# Fitting a Minibinder to a Paenibacillus Protein

The surface our binder covers is mostly helical, mixing greasy methionine and leucine side chains with polar and charged ones, and loops lie alongside. It belongs to a large polyvalent protein-associated domain-containing protein from Paenibacillus. Every structure and binding effect here is inferred by computation, not observed.

Target: MKNHKPSIKKLAKKLSKIAKEKGFMVQRYDAYSTNSVYLKLDYGVANSIRIGDHDGKKHLSYKFNLLTNIDKSYVEHGEYQRSYYCVEDFEKLIDDILNNKNNVLKKYGAHKYQRLMMKNQLENANKDGFWSKAKIV

Starting binder, 75 residues: MEFDDLTPDEQALFREFEALFRADGLADAWAPPRANLLAMMAGMSPEERRDFHALLRDDLDELRDVAAEARRRRQ

The two are predicted to dock like this:
């Protein structure tokens, strides 16, 4: 029996809603050529989530990947640690993005966290490309 | 706490932040940071607010440098 899997766009909408409920500022970018949606959390200070149906590019710096094409979640270690979540582990993804934000807040404090968010906005305003095109949702 | 509850010096500082964001076409992006800063200040004593004002002045100076560098890279 074939199970229905949620579309990438449905997952992105659900994840954006939950992240906003948890207090994140969320920016979204739909990548035309790769069937992927990217969610930037707190202007990137709390990292980003990629939602897709394939492994994606190894040279891009994003920590969290929600993939419809895998059955088991895993972690890839290297220059950057990257986490890959199957759809069944959606709740673990939510827990992990919250824990990541809490760790960044613990490291820097609330004031510096806010300053980093402002810094990222100003730095990205004048860059060409991907991250300047993400929109607040 | 509301913007109107701020001292004149604090209001001027907030207007400088707004001007910085507006200069890069990001006027709408100032609203969430503004609200967060007001919320932080609402929980502070008068002494803490004076110290925080000095920290925000340092932030503004750093952010002006960030914006200027980003503009230079675009050119």
């Amino acid at each position: 029996m074939k199970n229905h899997k949620p579309s990438i766009k449905k997952l992105a909408k659900k994840l954006s809603k939950i992240a906003k409920e948890k207090g994140f500022m969320v920016q979204r970018y739909d990548a035309y050529s790769t069937n992927s949606v990217y969610l930037k959390l707190d202007y990137g200070v709390a990292n980003s989530i990629r939602i897709g149906d394939h492994d994606g590019k190894k040279h891009l710096s994003y920590k969290f990947n929600l993939l419809t094409n895998i059955d088991k979640s895993y972690v890839e270690h290297g220059e950057y640690q990257r986490s890959y979540y199957c759809v069944e582990d959606f709740e673990k993804l939510i827990d992990d993005i919250l824990n990541n934000k809490n760790n960044v807040l613990k490291k820097y404090g609330a004031h510096k966290y806010q300053r980093l968010m402002m810094k990222n906005q100003l730095e990205n305003a004048n860059k060409d490309g991907f991250w300047s095109k993400a929109k607040i949702v | 706490m509301e913007f109107d509850d701020l001292t004149p010096d604090e209001q001027a500082l907030f207007r400088e932040f707004e001007a910085l964001f507006r200069a890069d076409g990001l006027a709408d992006a100032w609203a969430p940071p503004r609200a967060n800063l007001l919320a932080m200040m609402a929980g502070m004593s008068p002494e803490e607010r004076r110290d925080f004002h000095a920290l925000l002045r340092d932030d503004l100076d750093e952010l002006r440098d960030v914006a200027a560098e980003a503009r230079r890279r675009r050119q």

Each mutant is made from, and compared with, the incumbent, our best design so far. Residues numbered above 100 are the target's; the rest are the binder's unless marked otherwise.

## Leucine 63 to phenylalanine, valine 66 to threonine

In helix 3, Leu63 lies against Met118, Lys119 and Leu122, and Val66 against Lys119 and Glu123. How would you characterise this pair's impact on the bound state?

Prediction: It is destabilised. Both positions keep their partners, Phe63 adds Arg115, and Glu62 gains a salt bridge to Lys119. Ring bulk or threonine's polarity may cost more than these additions repay.

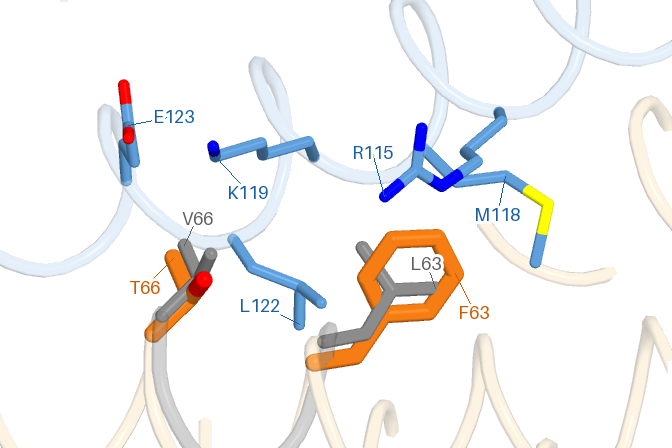
Leucine 63 to phenylalanine and valine 66 to threonine near Arg115, Met118, Lys119, Leu122 and Glu123, with old side chains gray, new ones orange and target residues blue. Dashes in these pictures mark polar contacts in a single prediction; the description keeps to bonds found in a majority of the models.

## Aspartate 59 to histidine, valine 66 to glutamine

Asp59, in helix 3, hydrogen-bonds to His111 and forms a salt bridge with Arg115; Val66 touches Lys119 and Glu123. What would you expect these mutations to do to binding strength?

Prediction: Probably weaken it greatly. No reliable complex emerges, and we cannot apportion blame between them.

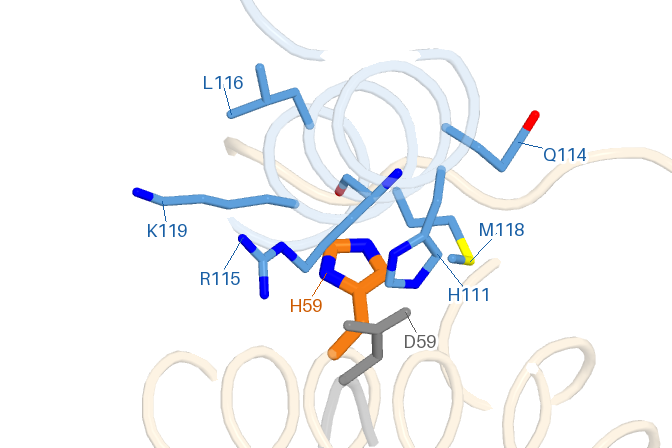
Aspartate 59 to histidine, overlaid on the incumbent's pose, near His111 and Arg115.

## Arginine 74 to valine

Arg74, ending helix 3, hydrogen-bonds to Asn126. Could you assess whether valine makes a better or worse binder?

Prediction: Neither; it stays comparable, and the incumbent remains. Val74 only grazes Asn126, suggesting this peripheral bond contributes little.

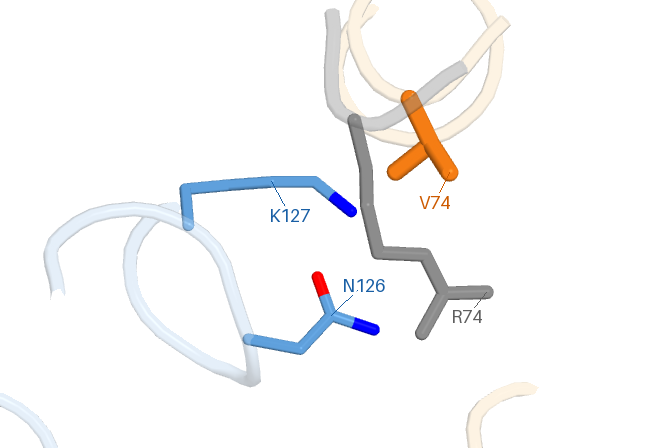
Arginine 74 to valine near Asn126 and Lys127.

## Asparagine 36 to arginine, alanine 70 to arginine

Asn36, in helix 2, hydrogen-bonds to Gln114; Ala70, in helix 3, touches Glu123. Is this mutant likely to gain or lose affinity?

Prediction: Likely to lose it. Arg36 keeps the bond and reaches Met117, Arg70 bonds to Asn126 and the Ala125 backbone, and Ala29's backbone bonds to Gln121. But Leu20 leaves Leu122, and exposed hydrogen bonds may poorly replace hydrophobic packing.

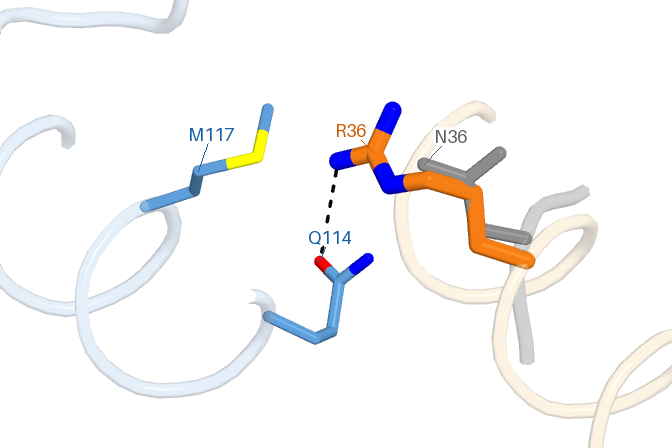
Asparagine 36 to arginine near Gln114 and Met117.

## Valine 66 to histidine

Val66 rests against Lys119 and Glu123. How does histidine affect the bound state?

Prediction: It is essentially unaltered, so the incumbent stays. His66 keeps both partners and hydrogen-bonds to Glu123, while Ala29's backbone bonds to Gln121. Competition from water may cancel the benefit.

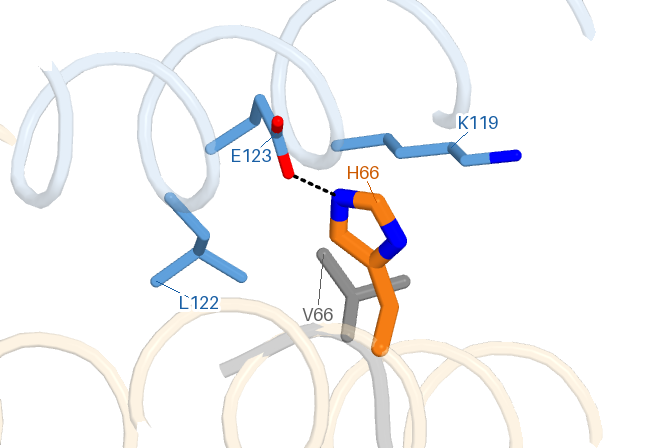
Valine 66 to histidine near Lys119, Leu122 and Glu123.

## Phenylalanine 21 to isoleucine

Phe21, in helix 1, nestles against Met118, Gln121 and Leu122. What would you expect isoleucine to do to binding?

Prediction: Probably weaken it severely. The binder finds no convincing placement. Isoleucine is hydrophobic too, but presumably cannot fill the space of a flat ring.

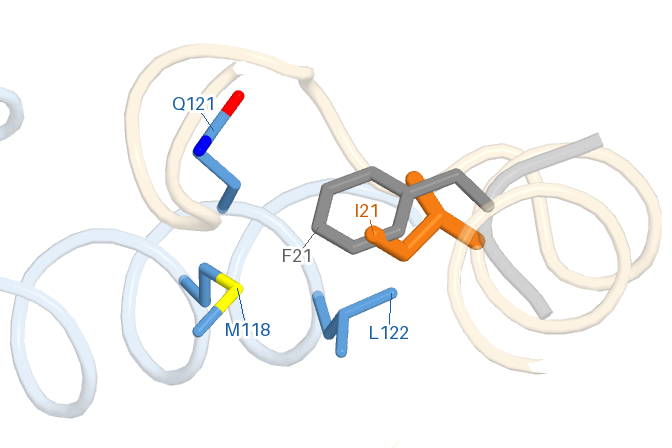
Phenylalanine 21 to isoleucine, overlaid on the incumbent's pose, near Met118, Gln121 and Leu122.

## Leucine 26 to isoleucine

Leu26, in the loop after helix 1, touches Leu122 and Ala125. Does its isomer make a better or worse binder?

Prediction: A better binder, and our new incumbent. Ile26 keeps both partners and adds Gln121, while Ala29 meets Gln121 and Trp30 meets Met118. Branching nearer the backbone may seat the loop more snugly.

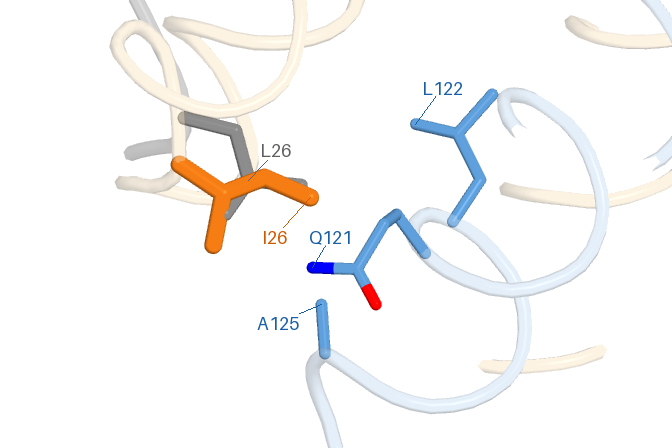
Leucine 26 to isoleucine near Gln121, Leu122 and Ala125.

## Phenylalanine 21 to tyrosine

Phe21 now contacts Met118 and Leu122. Assess whether tyrosine is likely to gain or lose affinity.

Prediction: Likely to lose a great deal, with no dependable bound arrangement. The added hydroxyl may lack both room and a partner in this greasy patch.

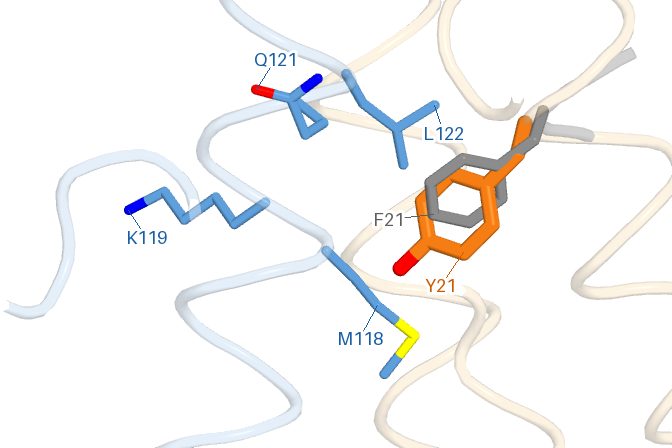
Phenylalanine 21 to tyrosine, overlaid on the incumbent's pose, near Met118, Gln121 and Leu122.

## Asparagine 36 to threonine, arginine 74 to glutamine

Asn36 hydrogen-bonds to Gln114, and Arg74 to Asn126. How would you characterise the impact on the bound state?

Prediction: It is heavily destabilised, leaving no credible complex. Since position 74 tolerates valine, suspicion falls on the short, branched Thr36, though this pair cannot establish that.

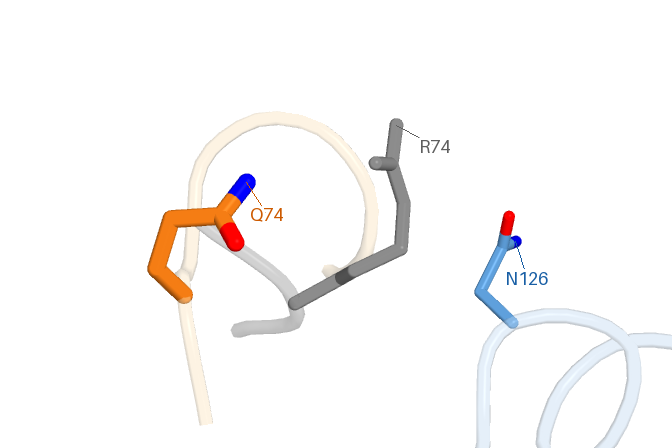
Arginine 74 to glutamine, overlaid on the incumbent's pose, near Asn126.

## Phenylalanine 21 to glutamate, alanine 67 to aspartate

Phe21 sits on Met118 and Leu122, and Ala67, in helix 3, just brushes Leu122. What should these mutations do to binding strength?

Prediction: Probably weaken it drastically; the binder's position becomes uncertain. Carboxylates are costly to strip of water beside hydrophobic residues, and either could contribute.

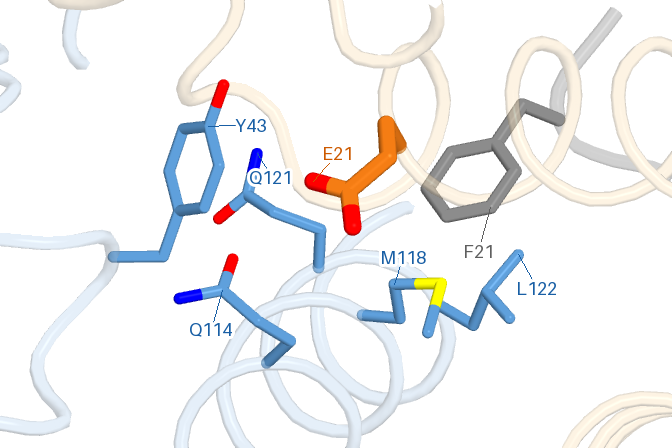
Phenylalanine 21 to glutamate, overlaid on the incumbent's pose, near Met118, Gln121 and Leu122.

## Asparagine 36 to tyrosine, valine 66 to isoleucine

Asn36 bonds to Gln114, while Val66 leans on Lys119 and Glu123. Would you judge this mutant a better or worse binder?

Prediction: A worse binder. Ile66 keeps its neighbours, but Tyr36 touches Gln114 without bonding. Asp24 gains a bond to Asn126, yet Ala29, Pro32 and Met40 all lose contacts, suggesting that helix 2 is displaced.

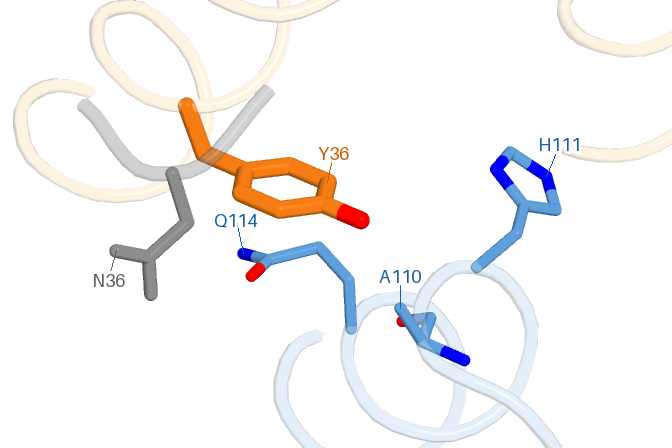
Asparagine 36 to tyrosine near Ala110, His111 and Gln114.

## Phenylalanine 21 to isoleucine, alongside Ile26

With Ile26 in the loop, Phe21 presses against Met118 and Leu122. Is isoleucine at 21 likely to gain or lose affinity here?

Prediction: Likely to lose heavily, again without a trustworthy complex. The altered loop apparently cannot compensate for the missing ring.

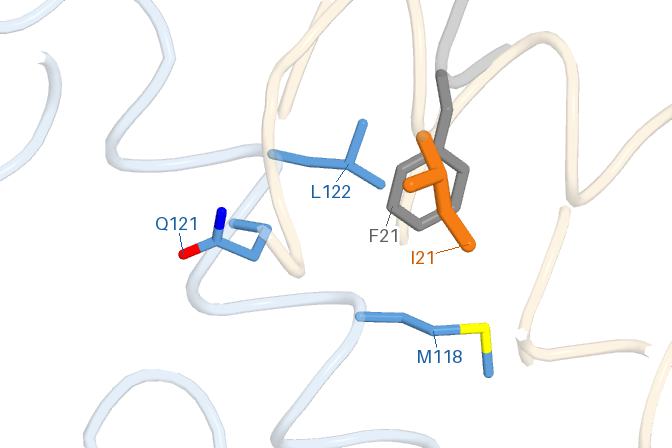
Phenylalanine 21 to isoleucine, overlaid on the incumbent's pose, beside Met118, Gln121 and Leu122.

## Aspartate 24 to leucine

Asp24, in helix 1, only skims Leu122, Ala125 and Asn126. What is leucine's impact on the bound state?

Prediction: Its stability is about unchanged, and we keep the incumbent. Leu24 settles on Leu122 and Ala125, but Ile26 loses Gln121 and Leu122. With other contacts shuffling too, this looks like an even trade.

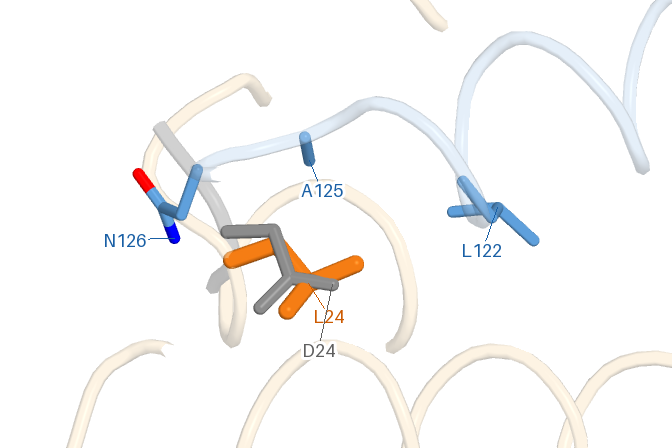
Aspartate 24 to leucine near Leu122, Ala125 and Asn126.

## Leucine 20 to tyrosine

Leu20, in helix 1, lies against Leu122. What would you expect tyrosine to do to binding, if anything?

Prediction: Probably weaken it sharply. No well-defined complex forms, perhaps because a long, polar-tipped ring crowds a close fit between leucines.

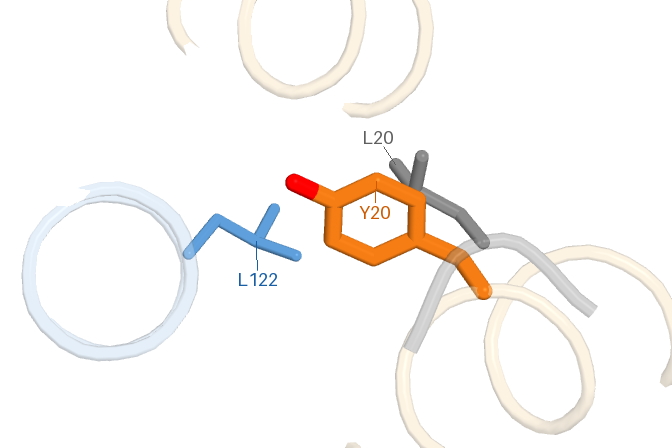
Leucine 20 to tyrosine, overlaid on the incumbent's pose, near Leu122.

## Proline 33 to valine

Pro33, in helix 2, touches the target's Tyr43 and Met118. Does valine make a better or worse binder?

Prediction: Neither, so the incumbent stands. Val33 keeps only Met118, and Ala29, Trp30 and Asn36 lose packing, while Asp24 bonds to Asn126 and Met40 reaches Gln114. Proline itself seems dispensable.

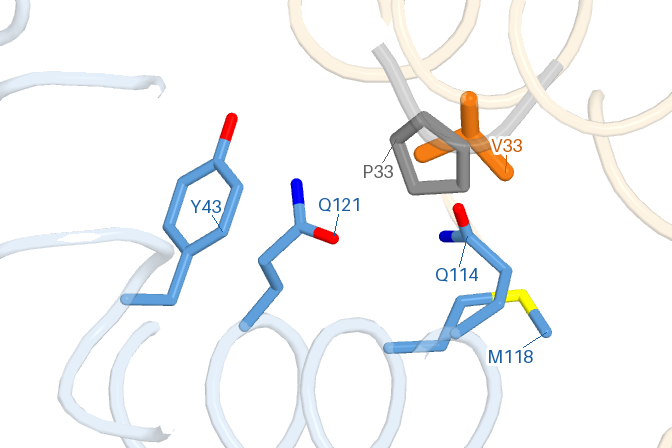
Proline 33 to valine near the target's Tyr43, Gln114, Met118 and Gln121.

## Leucine 55 to phenylalanine

Leu55, in helix 3, rests on His111. Assess whether phenylalanine is likely to gain or lose affinity.

Prediction: Likely to lose a lot. Phe55 still touches His111; elsewhere Phe21 gains Gln121, while Ile26 loses Leu122 and Ala29 loses Gln121. These modest shifts do not explain so large a drop.

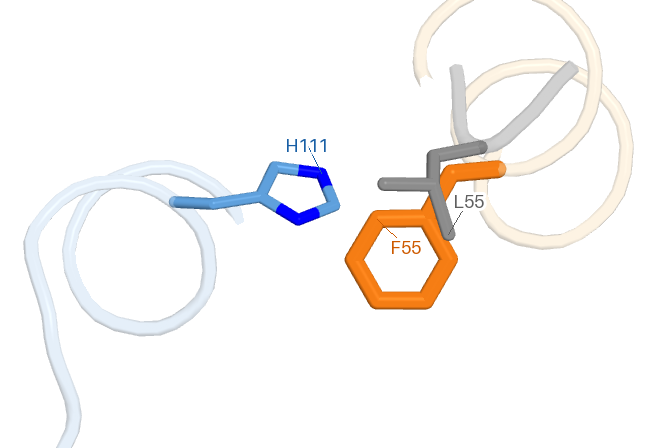
Leucine 55 to phenylalanine near His111.

## Aspartate 59 to methionine

Asp59 hydrogen-bonds to His111 and pairs its charge with Arg115. How does methionine affect the bound state?

Prediction: It is about as stable, and the incumbent stays. Met59 gives up both polar links but lies along both residues, so flexible packing may substitute. Losing the charge therefore seems insufficient to explain the earlier His59 and Gln66 result.

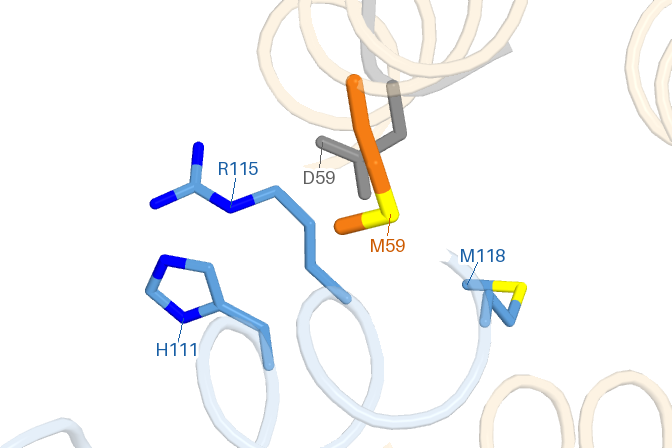
Aspartate 59 to methionine near His111, Arg115 and Met118.

## Aspartate 24 to asparagine, proline 33 to asparagine

Asp24 makes glancing contact with Leu122, Ala125 and Asn126; Pro33 touches the target's Tyr43 and Met118. What would you expect this pair to do to binding?

Prediction: Probably strengthen it, and this mutant becomes the incumbent. Asn24 touches Leu122 and hydrogen-bonds to Asn126; Asn33 keeps Met118 and bonds to Gln114 and Gln121. Met40 gains Gln114, though Ala29 and Trp30 lose contacts. Amides both donate and accept hydrogen bonds, which plausibly suits these partners, but neither mutation earns separate credit.

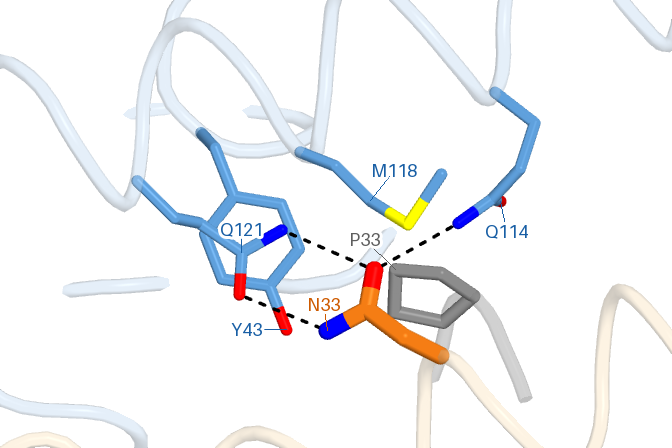
Proline 33 to asparagine near the target's Tyr43, Gln114, Met118 and Gln121.

## Proline 32 to tyrosine

Pro32, in helix 2, scarcely reaches the target's Met25. Could you assess whether tyrosine makes a better or worse binder?

Prediction: A better binder, taking over as incumbent. Tyr32 spreads across the target's Met25, Tyr43 and Met117, while Phe21 and Ala29 regain Gln121. The ring probably covers hydrophobic surface that proline leaves unused.

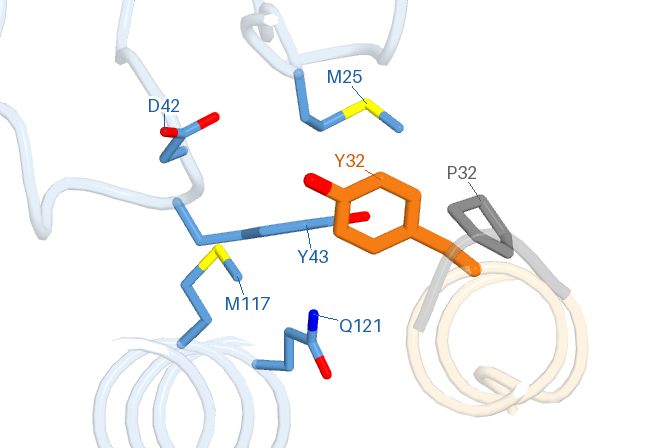
Proline 32 to tyrosine near the target's Met25, Asp42, Tyr43, Met117 and Gln121.

## What this target wants

The best design carries Asn24, Ile26, Tyr32 and Asn33. It is predicted to bind far better than the start, with a confidently modelled interface.

Final binder: MEFDDLTPDEQALFREFEALFRANGIADAWAYNRANLLAMMAGMSPEERRDFHALLRDDLDELRDVAAEARRRRQ

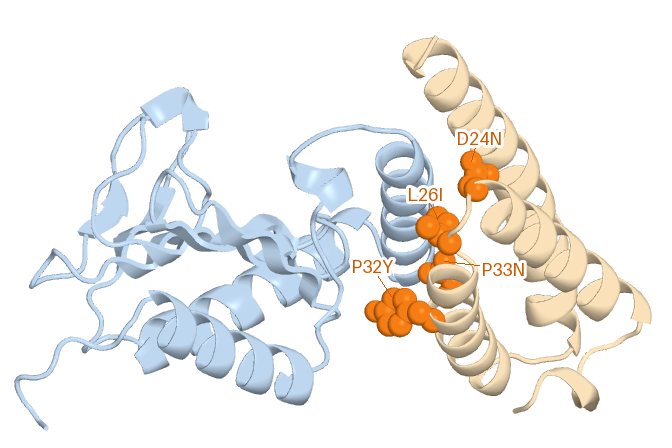
The final complex, target pale blue and binder pale orange, with side chains that differ from the start as orange spheres.

The predictions favor a closely fitted hydrophobic centre on Met118 and Leu122, supplied by Phe17, Leu20, Phe21, Ile26 and Leu63. Beside it, they favor an aromatic ring at 32, reaching the target's Met25, Tyr43 and Met117. For the polar rim they favor asparagines: 24 and 33 together, facing Asn126, Gln114 and Gln121, and probably 36, whose replacements all fare worse, though always in paired mutations.

There is latitude for methionine at 59, histidine at 66 and valine at 74, each without predicted gain. The predictions argue against replacing Phe21, introducing tyrosine at 20 or phenylalanine at 55, and counting on extra polar contacts alone to strengthen binding.